Scientist: A phenylalanine sits in the middle of the site, on an arginine-bearing strand with helices nearby. The target is a cation transporter from Desulfovibrio: MKALHLLKYVRSFVDGRVRIRHPALHDASVAALAEARMKTIAGVASVECNPVSGSVLITYDSKIIPKDRLFAIGEAWAVYLDKVKTGKAADVPEF

The starting binder is a nanobody: EVQLVESGGGVVQPGGSLRLSCAASGFTISRYFLYWYRQAAGIERELIASILGDDFTIYVDSVKGRFTISRDNSENTMYLQMNSLRAEDTGLYYCAALIDQRYASNPDDDLVYWGQGTLVTVSS

Colleague: Every structure and outcome here is computed, and none reflects a measured affinity. Nanobody numbering is sequential along the chain.

Scientist: What does Asp100→Trp do in the binder's CDR3? The aspartate only grazes target Arg11 and Ser12.

Colleague: It comes out behind the starting design in the prediction. No reliable pose emerges; perhaps the indole is too bulky here.

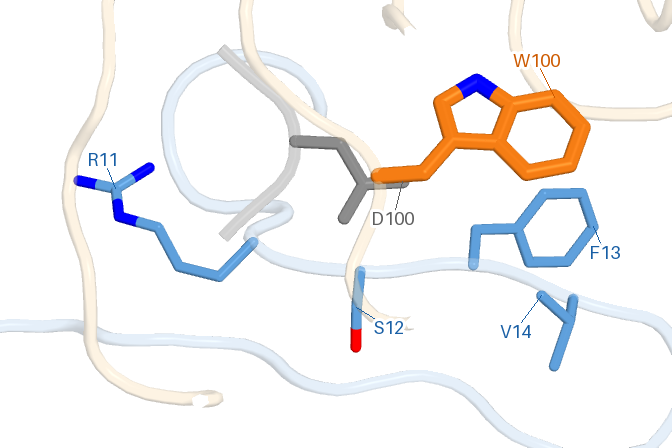
Asp100→Trp, with the old side chain gray, the new one orange, and target Arg11 through Val14 blue. Dashes in these pictures mark polar contacts in a single prediction; a bond that most other predictions lack is treated as absent in the text.

Scientist: And Leu98→Arg + Asp100→Asn? Leu98, also in CDR3, just brushes target Lys8, Val10 and Arg11.

Colleague: That pair comes out ahead and becomes the baseline. Arg98 hydrogen-bonds to the target backbone at Lys8, despite lying near positive Arg11. Asn100 rests against Ser12 and bonds to Phe13's backbone. These bonds may help, but neither mutation can take sole credit.

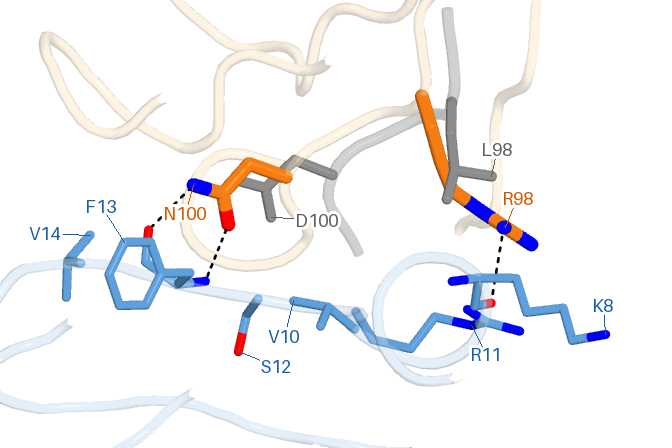
Leu98→Arg + Asp100→Asn beside target Lys8, Arg11, Ser12 and Phe13.

Scientist: Binder Gln101, in CDR3, lies against target Arg11, their backbones hydrogen-bonded. What about Gln101→Glu?

Colleague: The prediction is about level, so glutamine stays. Glutamate keeps those contacts and adds salt bridges to target Arg11 and Arg21. The cost of stripping water from the charges may cancel the gain.

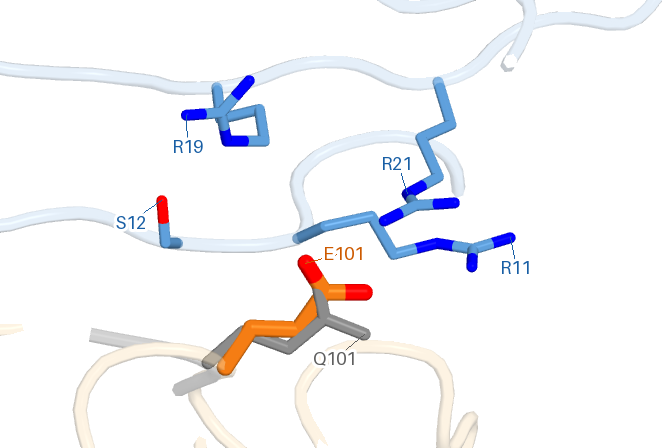
Gln101→Glu with target Arg11, Arg19 and Arg21.

Scientist: In CDR2, Leu52 touches target Leu7, Phe13 and Phe71. How does Leu52→Gln fare?

Colleague: It comes out ahead and joins the baseline. Glutamine keeps Leu7 and Phe13 but leaves Phe71. Binder Asp54 gains a salt bridge to target Lys67, while also approaching negative Asp15. The benefit may therefore be indirect.

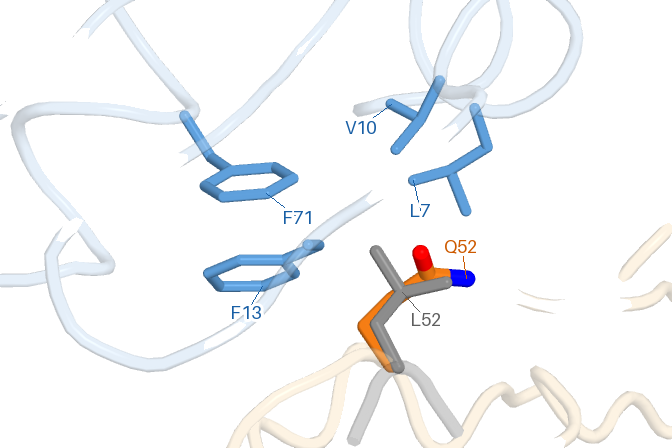
Leu52→Gln among target Leu7, Phe13 and Phe71.

Scientist: What about Arg98→Phe + Arg102→Asn in CDR3? Arg98 bonds to target Lys8's backbone, and Arg102 touches target Val14 near positive Arg17.

Colleague: This variant falls far behind, with no dependable pose. Phenylalanine's side chain cannot make that hydrogen bond, but either mutation could be responsible.

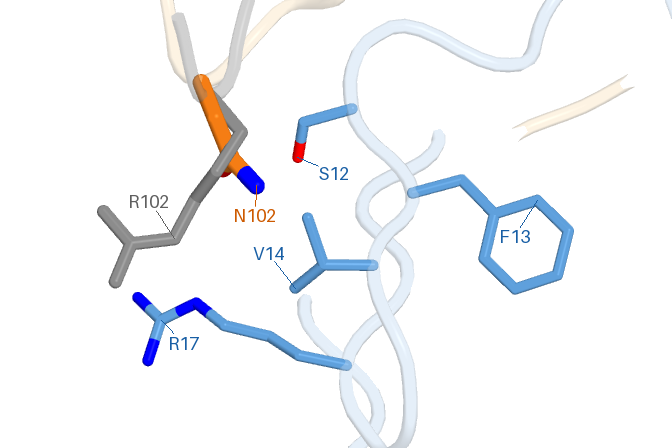
Arg102→Asn, laid onto the earlier pose, near target Val14 and Arg17.

Scientist: Binder Gln101 now also hydrogen-bonds to target Arg19. What does Gln101→Glu do on this baseline?

Colleague: Here it comes out behind. Glutamate keeps the backbone pairing and touches Arg11 and Ser12, but has neither the Arg19 bond nor a salt bridge. Its charge probably goes uncompensated in this setting.

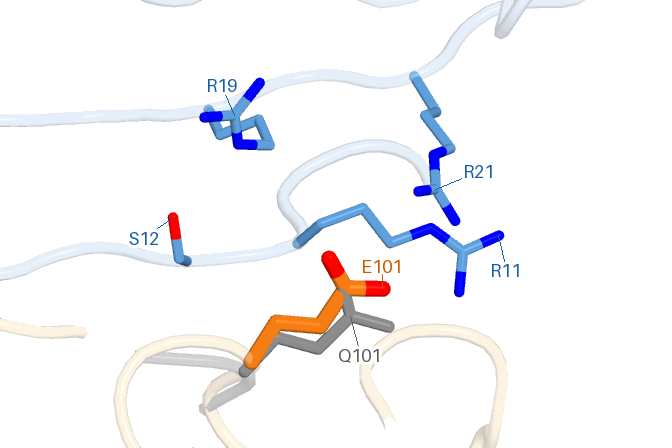
Gln101→Glu beside target Arg11, Ser12 and Arg19.

Scientist: And Asn100→Asp, restoring the binder's original residue? The asparagine bonds to target Phe13's backbone.

Colleague: The prediction puts it far behind, without a trustworthy pose. This isolates position 100, suggesting that the neutral amide matters in this baseline.

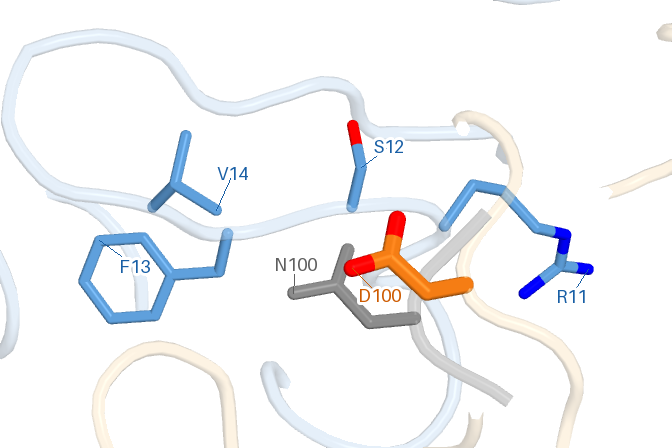
Asn100→Asp near target Ser12 and Phe13.

Scientist: How about Gly53→Leu + Pro107→Gln? Gly53 in CDR2 skims target Phe13, and Pro107 in CDR3 hardly reaches target Arg19.

Colleague: Together they come out far behind, and the binder cannot be placed reliably. Glycine and proline both shape loops, so either replacement might distort one.

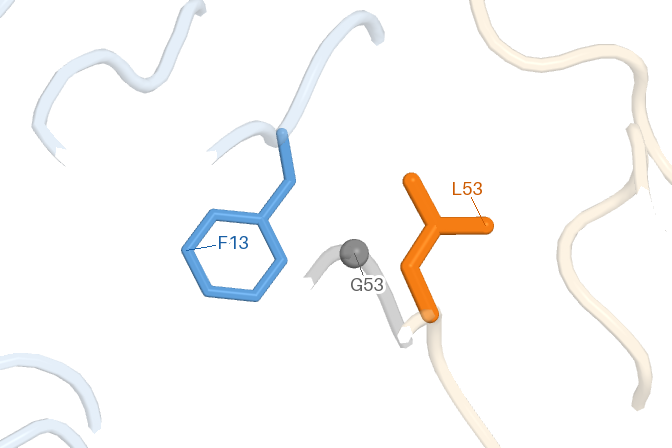
Gly53→Leu beside target Phe13.

Scientist: Gln101→Asn shortens the binder residue that meets target Arg11 and Arg19. What happens?

Colleague: It comes out behind. Asparagine keeps the packing and backbone pairing with Arg11 and adds another hydrogen bond there, but loses Arg19, plausibly for lack of reach.

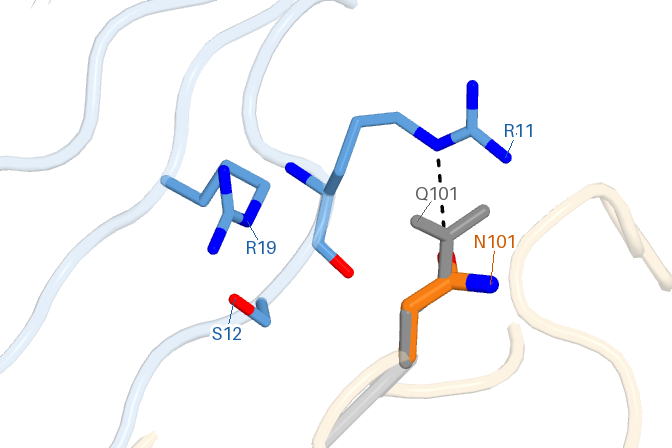
Gln101→Asn with target Arg11, Ser12 and Arg19.

Scientist: And Arg102→Tyr, where the binder's arginine lies on target Val14, close to Arg17?

Colleague: Tyrosine comes out ahead in the prediction and enters the baseline. It packs against both Val14 and Arg17, probably trading charge repulsion for a useful ring contact.

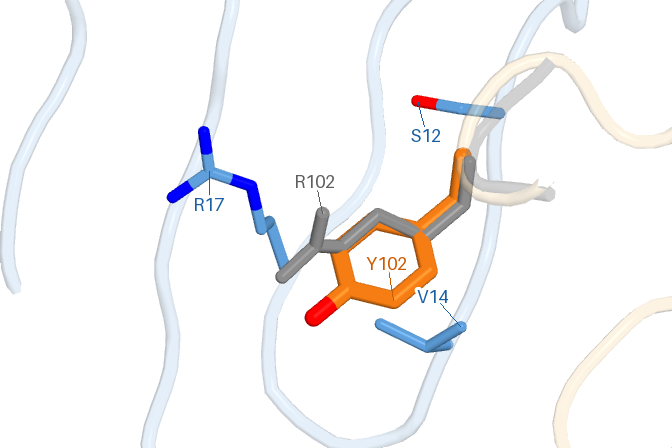
Arg102→Tyr near target Val14 and Arg17.

Scientist: What does Gly53→Arg do? That binder glycine has only a glancing contact with target Phe13.

Colleague: It lands far behind. Arginine finds no lasting partner, the pose shifts, and binder Gln52 and Asp54 lose target Leu7 and Asp15, respectively. The loop may accommodate a large side chain poorly.

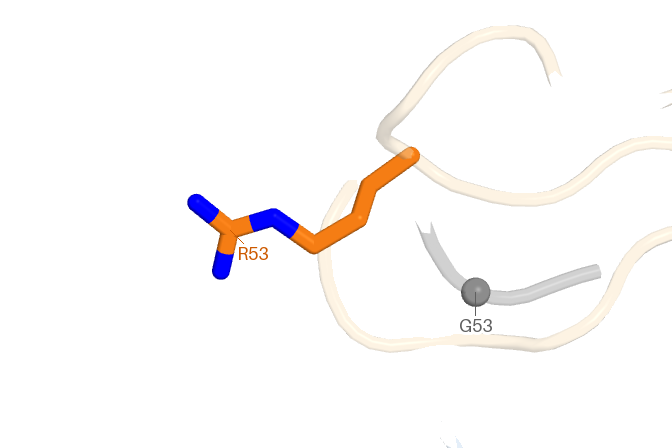
Gly53→Arg, with the old binder laid onto the new pose and no target residue close enough to draw.

Scientist: With Tyr102 in place, what about Asn100→Asp? Binder Asn100 still bonds to target Phe13's backbone.

Colleague: Again it comes out far behind. Aspartate also bonds to that backbone and even touches Ser12, so the contacts don't explain it. Partly burying a charge may be costly.

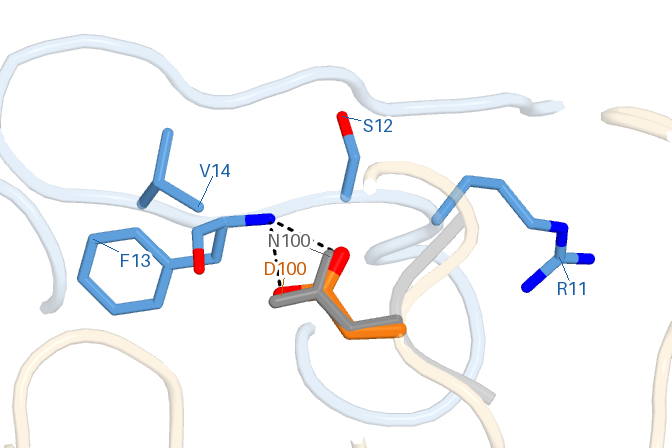
Asn100→Asp alongside target Arg11 through Val14.

Scientist: Phe33 in CDR1 covers target Val10 through Phe13, while binder Tyr102 meets Val14 and Arg17. How does Phe33→Leu + Tyr102→Leu fare?

Colleague: It ends up far behind the baseline. Leu33 only brushes the target, Leu102 loses Arg17, and binder Gln101 loses its Arg19 bond. Broad rings seem to cover this surface better, though their contributions cannot be separated.

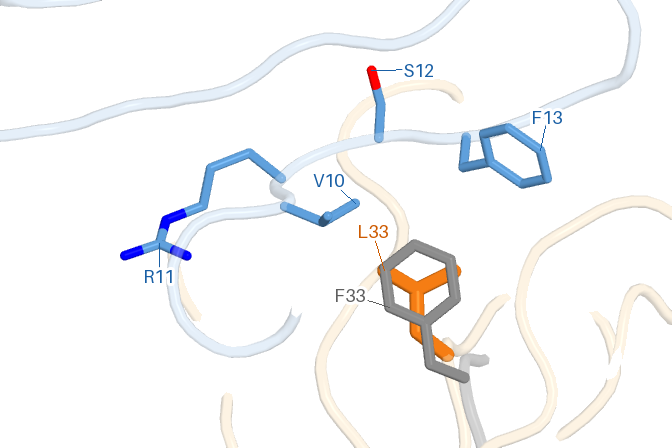
Phe33→Leu with target Val10 through Phe13.

Scientist: And Asp54→Leu? This CDR2 aspartate touches target Asp15 and holds Lys67 through a salt bridge and a backbone hydrogen bond.

Colleague: That variant comes out far behind. Leucine keeps the backbone bond and rests on target Val14 and Asp15, but the salt bridge disappears. That bridge apparently outweighs any repulsion from Asp15.

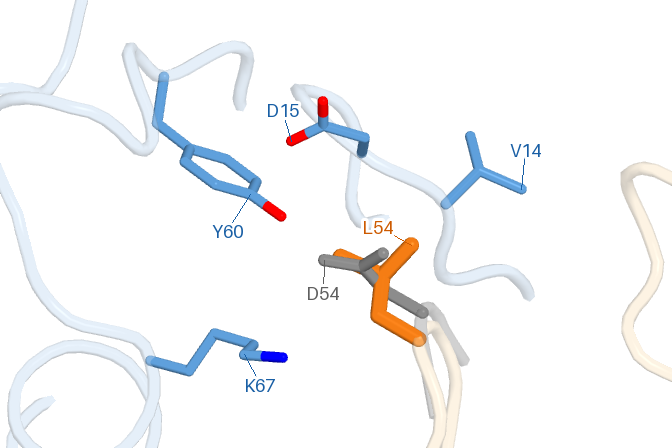
Asp54→Leu among target Val14, Asp15 and Lys67.

Scientist: What about Arg98→Gly + Tyr102→Ser, at the binder's contacts with target Lys8, Val14 and Arg17?

Colleague: The prediction places it far behind, with no credible pose. Lost side-chain contacts or a looser CDR3 could be responsible.

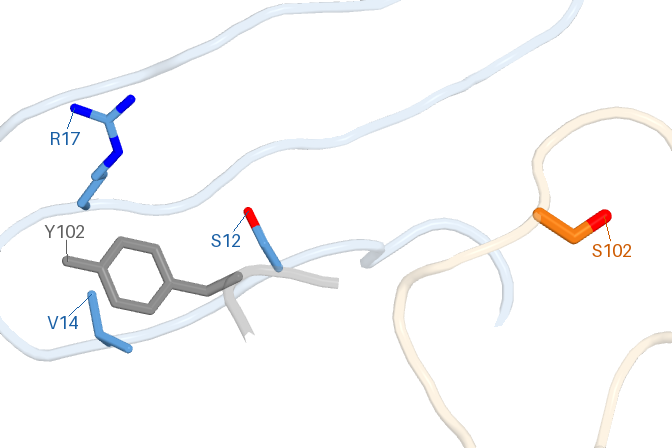
Tyr102→Ser, laid onto the earlier pose, near target Val14 and Arg17.

Scientist: And Gly53→Leu + Phe56→Tyr in CDR2? Gly53 grazes target Phe13, while Phe56 sits against Phe13 and the target's helical Lys67, Asp68 and Phe71.

Colleague: The pair comes out behind. Leu53 touches target Phe13 and Val14, and Tyr56 hydrogen-bonds to Asp68 but leaves Phe13. Binder Arg98 also loses its Lys8 bond, so local gains may cost contacts elsewhere.

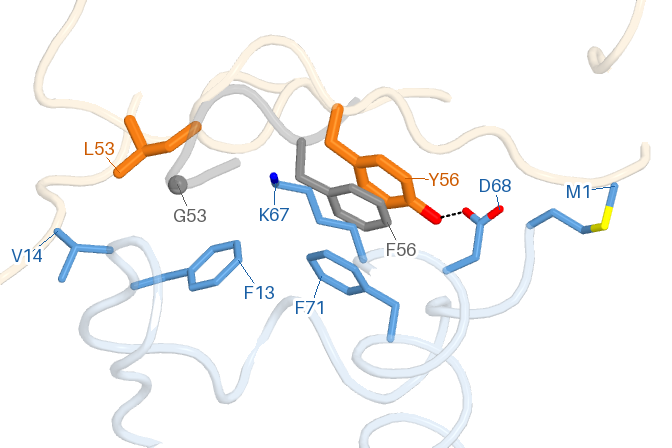
Gly53→Leu + Phe56→Tyr with target Phe13, Val14, Asp68 and Phe71.

Scientist: Ile58 in CDR2 touches target Met1, Leu7 and Phe71. What does Ile58→Phe do?

Colleague: It comes out behind. The ring exchanges Met1 for target Leu4, and binder Asp54 loses its Lys67 salt bridge, perhaps because the added bulk nudges CDR2.

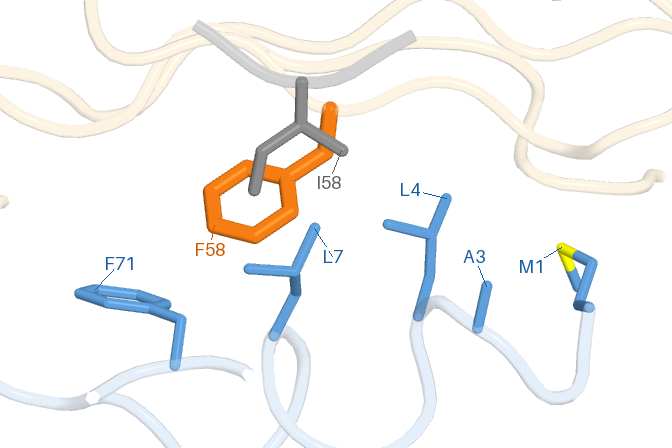
Ile58→Phe among target Met1, Leu4, Leu7 and Phe71.

Scientist: Which design is best overall?

Colleague: Leu52→Gln + Leu98→Arg + Asp100→Asn + Arg102→Tyr comes out far ahead of the start, with a moderately confident predicted interface. Its sequence is: EVQLVESGGGVVQPGGSLRLSCAASGFTISRYFLYWYRQAAGIERELIASIQGDDFTIYVDSVKGRFTISRDNSENTMYLQMNSLRAEDTGLYYCAARINQYYASNPDDDLVYWGQGTLVTVSS

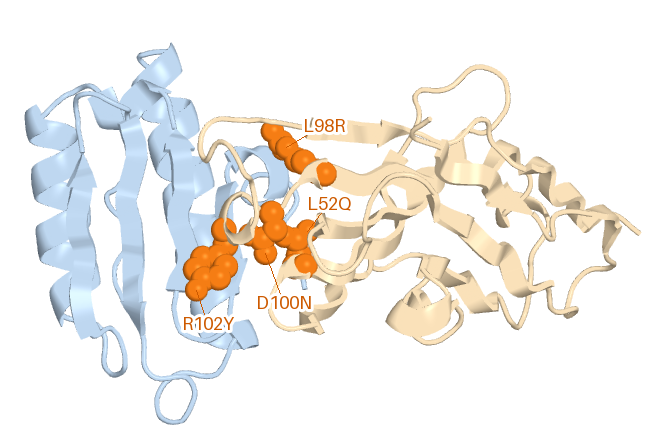
The final complex, with the target pale blue, the binder pale orange and the changed side chains as orange spheres.

Scientist: So what does this target want from a binder?

Colleague: The predictions favor a CDR3 that hydrogen-bonds to the target backbone through Arg98, Asn100 and Gln101, with aromatic Phe33 and Tyr102 covering the strand region. In CDR2 they favor polar Gln52, tiny Gly53, acidic Asp54 facing target Lys67, and hydrophobic Phe56 and Ile58 against target Phe71. They disfavor acid or bulk at binder position 100, a shorter or acidic side chain at 101, arginine at 102 beside target Arg17, and larger residues at 53 or 58.